# Substitutions in a nanobody against a PemK/MazF family toxin

The nanobody studied here covered a patch of strands and loops on a bacterial toxin of the type II toxin-antitoxin PemK/MazF family. One part of that surface was rich in arginines, while a neighbouring loop offered nonpolar side chains and exposed backbone groups.

Target sequence: MSLFRFEQCQRRPVLIISNDDYNREFHDVVVCVLTSNQHKDSYSVALENDDLEIGVLPENSIVKAHKLFTIHQSKIIRKFSLVKDEYFEQVAAKIRNLIEQ

Starting nanobody: QVQLVESGGGLVQAGGSLRLSCAASGFTVRSNPMYWYRQAPGKEREWVAAIAKGDGITRYADSVKGRFTISRDNAKNTVYLQMNSLKPEDTAVYYCNVLIPVGDGELDEYWGQGTQVTVSA

The two are predicted to dock like this:
């Protein structure tokens, strides 16, 4: 997970979902939105400290697998955590489900 | 104003120990996760250790596991990094960091000025 700066002191964490080959080739990365809002839907994947391999969460969060967008890599301020592979697969599965059919 | 002030760095021989301190003001270390990062010359800043809020879980980079310990003293509003069995590759500027939630999923990021740790062979 990484921080990006949207405006003045306001920063929103994102989960980078684009792979390393893509990220090396292009100036943008593809990300999913994180939110602290507890409203879940079928594309929500809860994120807790036990889902991290590296770092800790500032607050319990939800990854919205259907809220994808690209951001320029220069807007990634810092990586502060890394999710476990099994967690990432849950997000990837939701994304595949979104675009199938 | 949120402020983080690191201290305790210095020159030490390999195998030695140092304790870094991060004095915080403008927020409570009890209520926020705290992080240590380091940056060696010519390299990117890398994560070293984290402590979750409350009775928080601690996590460490693989390169420092078993040698470094992060802790906090809520009464002094201070976070520590105890560094044992130091190696030359631990040479870096060490930074204290906090991410403070400000609502709607957004975080404010604060850094200290850093403290130099130099480990000689």
């Amino acid at each position: 997970m990484s921080l990006f700066r949207f405006e003045q002191c306001q920063r929103r964490p994102v989960l980078i979902i684009s792979n390393d080959d893509y990220n090396r080739e292009f100036h943008d990365v593809v990300v999913c939105v994180l939110t602290s809002n507890q409203h879940k839907d079928s594309y929500s994947v809860a994120l807790e400290n036990d889902d991290l391999e590296i770092g800790v969460l500032p607050e319990n969060s939800i990854v919205k697998a259907h809220k994808l967008f690209t951001i320029h890599q220069s807007k990634i301020i810092r990586k502060f955590s890394l999710v476990k592979d099994e967690y990432f697969e849950q997000v990837a599965a939701k994304i595949r489900n979104l675009i199938e059919q | 104003q949120v402020q983080l002030v690191e201290s305790g760095g210095g020159l030490v021989q390999a195998g030695g120990s140092l304790r870094l301190s991060c004095a915080a003001s403008g927020f409570t270390v009890r209520s926020n996760p705290m992080y240590w990062y380091r940056q060696a010359p010519g390299k990117e800043r890398e994560w070293v250790a984290a402590i979750a809020k409350g009775d928080g879980i601690t996590r460490y980079a693989d390169s420092v596991k078993g040698r470094f310990t992060i802790s906090r003293d809520n009464a002094k509003n201070t976070v520590y990094l105890q560094m044992n069995s130091l190696k030359p590759e631990d040479t870096a500027v060490y930074y204290c960091n906090v991410l403070i939630p400000v609502g709607d999923g957004e975080l404010d990021e604060y850094w200290g000025q850093g403290t130099q740790v130099t480990v000689s062979a």

All structures and binding outcomes described here came from computation, not from measurement. Residues are numbered sequentially along each chain, not by an antibody scheme, and belong to the nanobody unless marked as the target's. Each trial was made on the current lead, the best design up to that point, and compared with it.

## Trial 1: G105S and L107A

Together, the CDR3 substitutions G105S and L107A were predicted to diminish binding sharply. In the starting design, the backbone of G105 hydrogen-bonded to target S36, while L107 paired backbones with target R11 and lay against target P13 and P58. The variant could not be placed reliably on the toxin. Serine may have restricted the loop, or alanine may have left the prolines uncovered, but the two effects could not be separated. Neither substitution was kept.

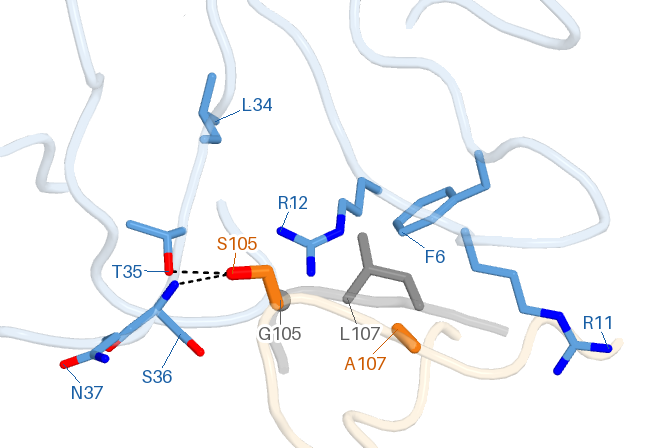
G105S and L107A near target R11, R12 and S36, with old side chains in gray, new ones in orange and target residues in blue. In every panel, a dashed line is a polar contact in that particular model; the text follows the consensus of the predictions, so the two can differ.

## Trial 2: Y35L

The predicted effect of Y35L, in CDR1, was neutral. The tyrosine had rested on target V56 and hydrogen-bonded to its backbone. Leucine, shorter and without a hydroxyl, made no lasting contact. Meanwhile R59 gained a hydrogen bond to the backbone of target L52, which may have offset the loss. The starting design remained the current lead.

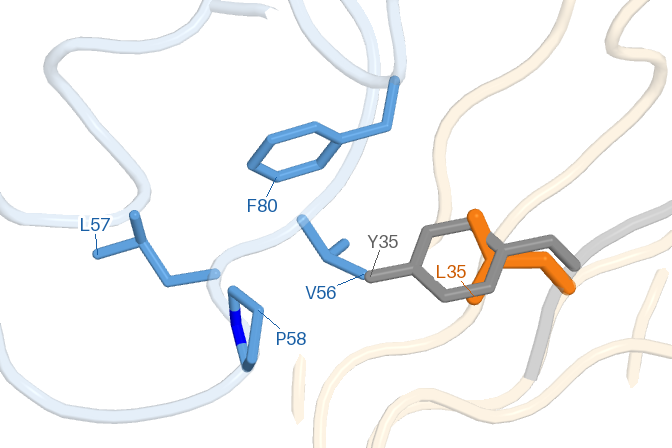
Y35L beside target V56, L57, P58 and F80.

## Trial 3: Y35I

Y35I performed about as well as the current lead in silico. Like leucine, isoleucine lost the hold on target V56, and R59 again reached the backbone of target L52. The tyrosine stayed, although both trials suggested that its contacts were dispensable in this design.

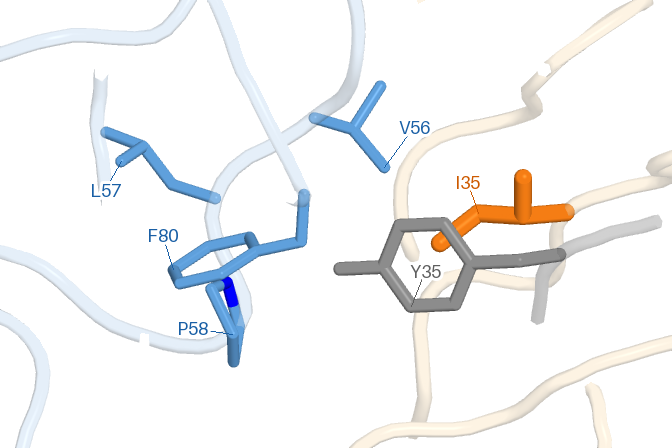
Y35I with target V56, L57, P58 and F80.

## Trial 4: R59K

R59K, in CDR2, left predicted binding essentially unchanged. Arginine had donated hydrogen bonds to the backbone of target N49 and G55. Lysine, also long and positively charged, preserved these, added one to the backbone of target L52 and leaned on target V56. The longer contact list brought no advantage, and arginine was retained.

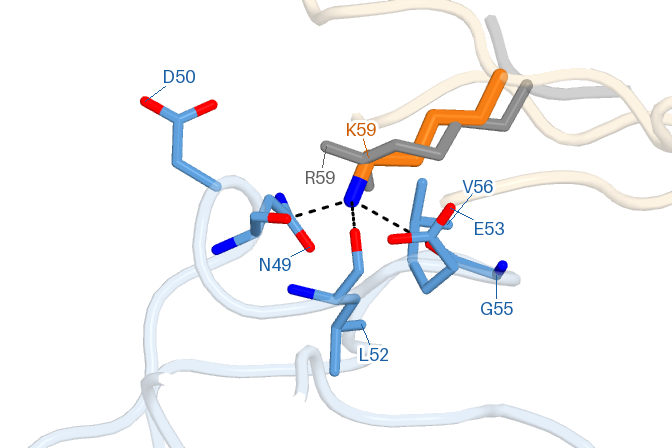
R59K among target N49, L52, G55 and V56.

## Trial 5: E106N and L107Y

The CDR3 pair E106N and L107Y was predicted to boost binding. E106 had lain against target Q10 and R11 and formed a salt bridge with target R12, whereas asparagine simply hydrogen-bonded to R12. Y107 preserved the leucine's backbone pairing with target R11 and its packing on target P13 and P58, and also touched and hydrogen-bonded to target E59.

Elsewhere, R59 gained contacts with target L52 and G55, and V102 with target Q10, while A50 left target G55 and L99 left target F80. Tyrosine plausibly suited the site because its ring could cover prolines while its hydroxyl reached a polar partner, but neither substitution was tested alone. Both were carried into the new current lead.

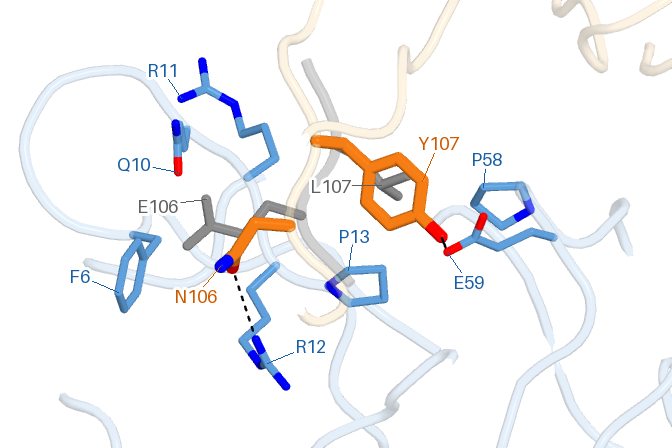
L107Y and E106N with target R11, R12, P13, P58 and E59.

## Trial 6: D108G

D108G, in CDR3, made no appreciable difference to predicted binding. The aspartate had only grazed target Q10, and glycine only grazed target C9. The side chain apparently contributed little at this edge of the interface, and the substitution was set aside.

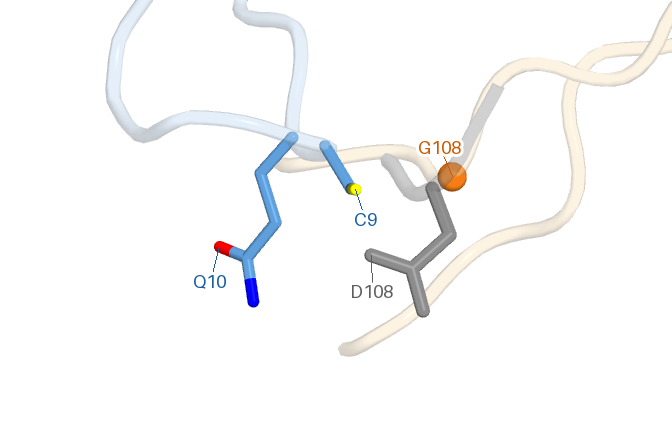
D108G next to target C9 and Q10.

## Trial 7: M34V

The CDR1 substitution M34V outperformed the current lead in silico. Neither methionine nor valine was in sustained contact with the toxin, so contacts did not explain the gain. This position usually points into a nanobody's core, where a compact, branched side chain might have altered how CDR1 sat. V34 was carried forward.

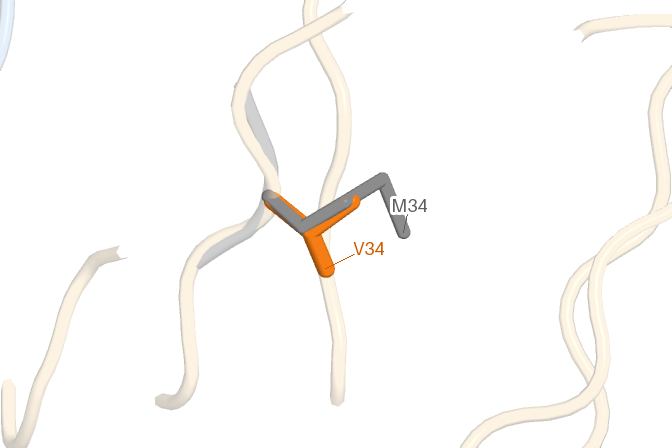
M34V, with no target residue near enough to be drawn.

## Trial 8: P33A

For P33A, also in CDR1, the predicted effect was positive. Proline had pressed against target V56 and P58, whereas alanine merely brushed target V56, L57 and P58. Less contact was thus no handicap: removing the ring may have relieved crowding or let the backbone settle more comfortably against the target loop. A33 became part of the current lead.

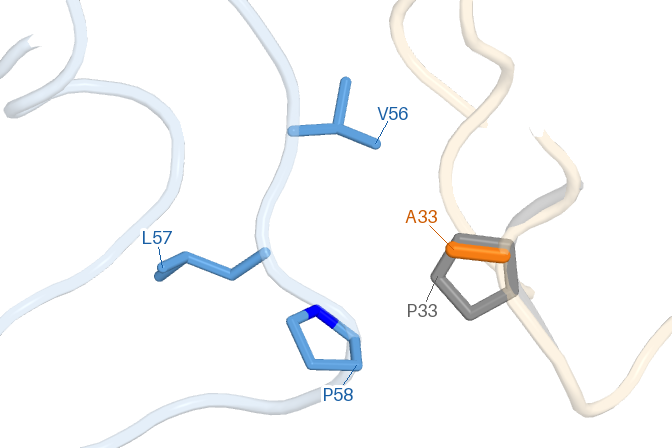
P33A facing target V56, L57 and P58.

## Trial 9: A50S and E109A

Combining A50S in CDR2 with E109A in CDR3 had a strongly negative predicted effect. Serine sat against target V56 much as alanine had. E109, however, had packed against target R11 and formed salt bridges with target R11 and R78, and alanine replaced none of this. L99 also lost touch with target L3, and N106 lost its hydrogen bond to target R12.

Removing a negative charge from between arginines was the likelier cause, although a cost from placing serine's hydroxyl beside a nonpolar valine could not be excluded. Both substitutions were discarded.

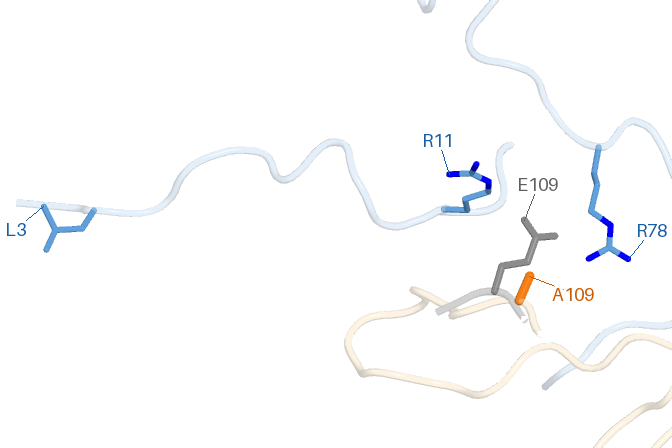
E109A with target L3, R11 and R78.

## Trial 10: Y107W

Y107W underperformed in silico by a wide margin. Tryptophan still lay on target P13 and P58 and hydrogen-bonded to target E59, and it newly touched target F80. However, the backbone pairing with target R11 gave way to a backbone hydrogen bond to target R5. P101 gained contact with target P58, and L99 lost target L3.

The larger ring seemed to have pushed CDR3 out of the alignment that both leucine and tyrosine had allowed. Tyrosine was kept.

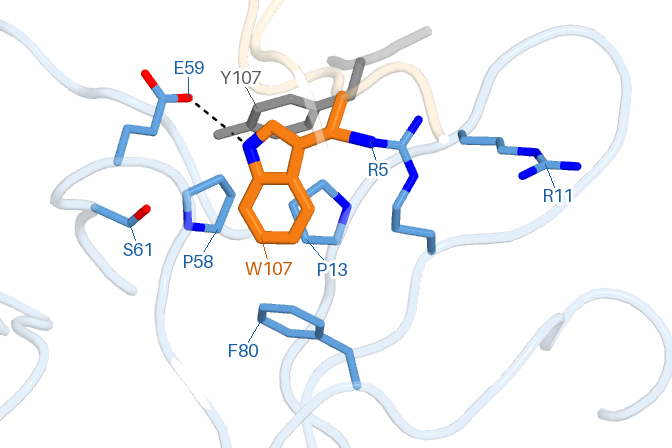
Y107W among target R5, R11, P13, P58, E59 and F80.

## Trial 11: R59S

R59S was predicted to bind about as well as the current lead. By now the arginine hydrogen-bonded to the backbone of target N49, L52 and G55 and packed along target L52, G55 and V56. Serine held on only to target G55, and I57 lost its contact with target N49. Taken with the lysine result, this suggested that length and charge mattered little here. R59 stayed in place.

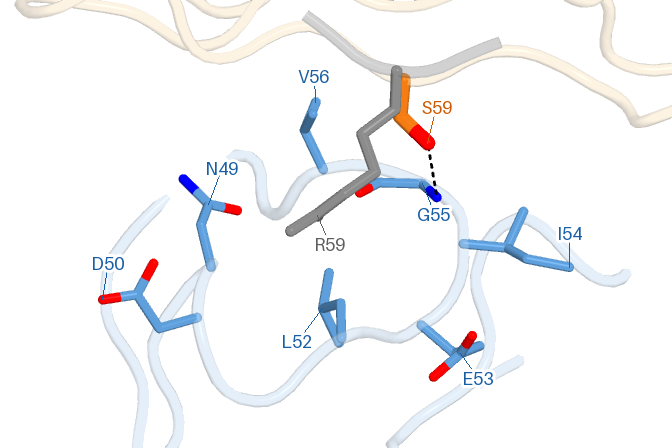
R59S near target N49, L52, G55 and V56.

## Trial 12: D108G

Tried again, now on a lead containing A33 and V34, D108G once more had a neutral predicted effect. Aspartate had skimmed target C9 and Q10, and glycine skimmed only C9. The position still appeared peripheral, and the aspartate remained.

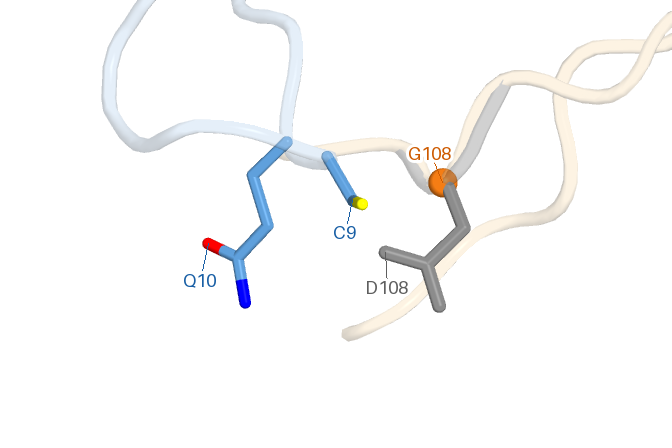
D108G alongside target C9 and Q10.

## Trial 13: D104V

D104V, in CDR3, neither boosted nor diminished predicted binding. The aspartate had hydrogen-bonded to target T35 and, through its backbone, to target R12. Valine preserved the backbone bond and traded the T35 bond for packing against target N37. The current lead was unchanged.

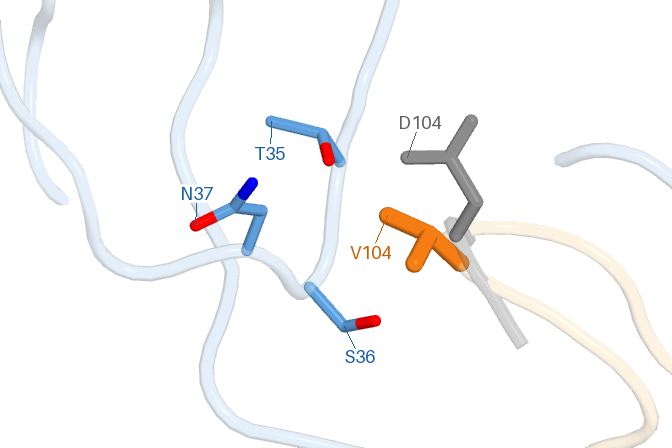
D104V beside target T35, S36 and N37.

## Trial 14: A33L

A33L was predicted to diminish binding substantially. Where alanine had lightly touched target V56, L57 and P58, leucine packed against them, and E109 gained a backbone pairing with target C9. But Y35 lost its packing on target V56, I57 on target N49 and R59 on target L52.

Leucine may have acted as a wedge, lifting its neighbours off the toxin. Since alanine had also outperformed proline, the space seemed best suited to a small side chain. A33 was retained.

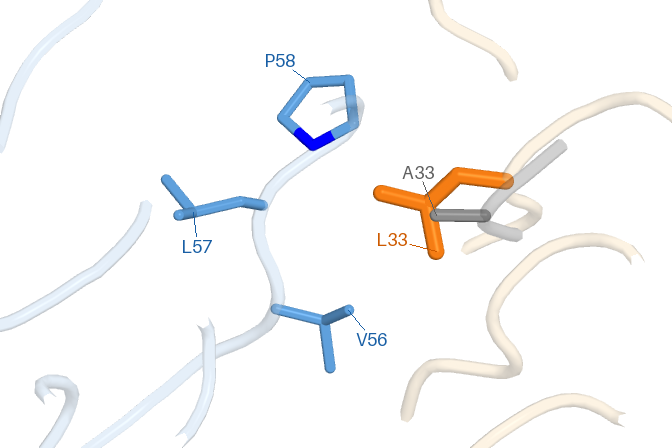
A33L against target V56, L57 and P58.

## Trial 15: D104G

D104G matched the current lead in silico. Glycine gave up the hydrogen bond to target T35 but maintained the backbone bond to target R12, implying that the side chain was not needed. The substitution was not adopted.

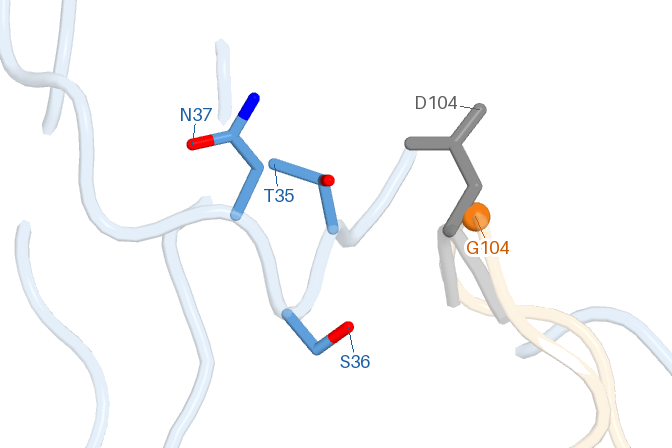
D104G with target T35, S36 and N37.

## Trial 16: D104E

The predicted effect of D104E was negligible. Glutamate conserved the charge, yet it too lost the bond to target T35 and kept only the backbone bond to target R12. That bond was common to aspartate, valine, glycine and glutamate, which probably explained their similar performance. D104 stayed.

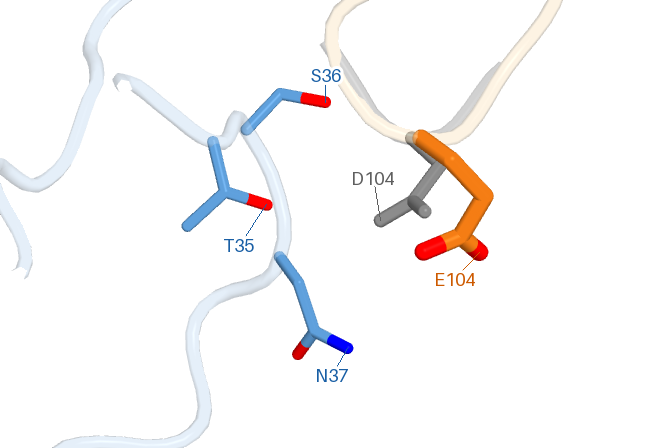
D104E near target T35, S36 and N37.

## Trial 17: V102T

With V102T, in CDR3, predicted binding stayed about level. Valine had made only glancing contact with target Q10, and the similarly shaped threonine hydrogen-bonded to it. Such a bond may do little more than replace one made with water. The substitution was not carried forward.

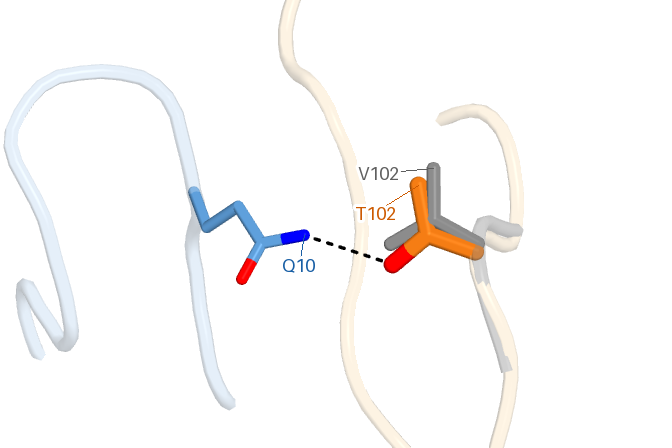
V102T next to target Q10.

## The final design

The best design was the lead established in trial 8, carrying P33A, M34V, E106N and L107Y. It far outperformed the starting nanobody in silico, and its interface was modelled with confidence.

Final sequence: QVQLVESGGGLVQAGGSLRLSCAASGFTVRSNAVYWYRQAPGKEREWVAAIAKGDGITRYADSVKGRFTISRDNAKNTVYLQMNSLKPEDTAVYYCNVLIPVGDGNYDEYWGQGTQVTVSA

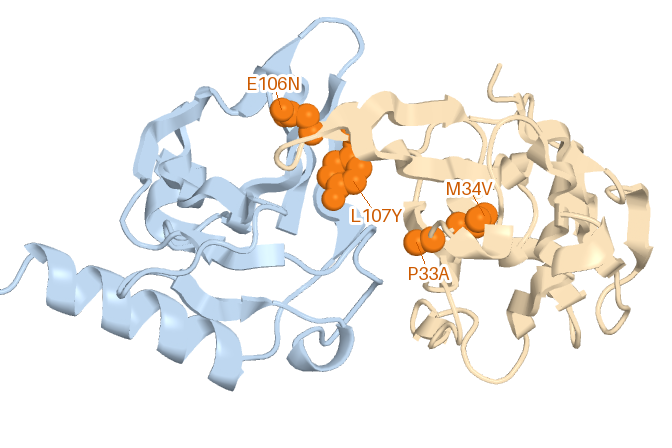
The whole final complex, with the target in pale blue, the nanobody in pale orange and side chains that differ from the start as orange spheres.

## What this target wants from a binder

The predictions favored a CDR3 aligned with the target strand carrying R11 and R12. Tyrosine at 107, introduced together with asparagine at 106, paired backbones with target R11, covered target P13 and P58 and reached target E59. Glutamate at 109 supplied a negative charge between target R11 and R78, and glycine at 105 bonded to target S36. Around them, Y37, N97 and W111 met target R78, L99 lay on target L3, R11 and P58, and W47 covered target I54 and G55, though none of these supporting residues was varied.

In CDR1, the predictions favored a small alanine at 33, facing the target loop from V56 to P58, and valine at 34, away from the interface. Positions 35, 59, 102, 104 and 108 tolerated the substitutions tried without any predicted gain.

The predictions argued against excess bulk, namely leucine at 33 and tryptophan at 107, and against the pairs G105S with L107A and A50S with E109A. Overall, they favored side chains that fitted the available space and preserved the backbone pairing and salt bridges of CDR3 over those that merely added contacts.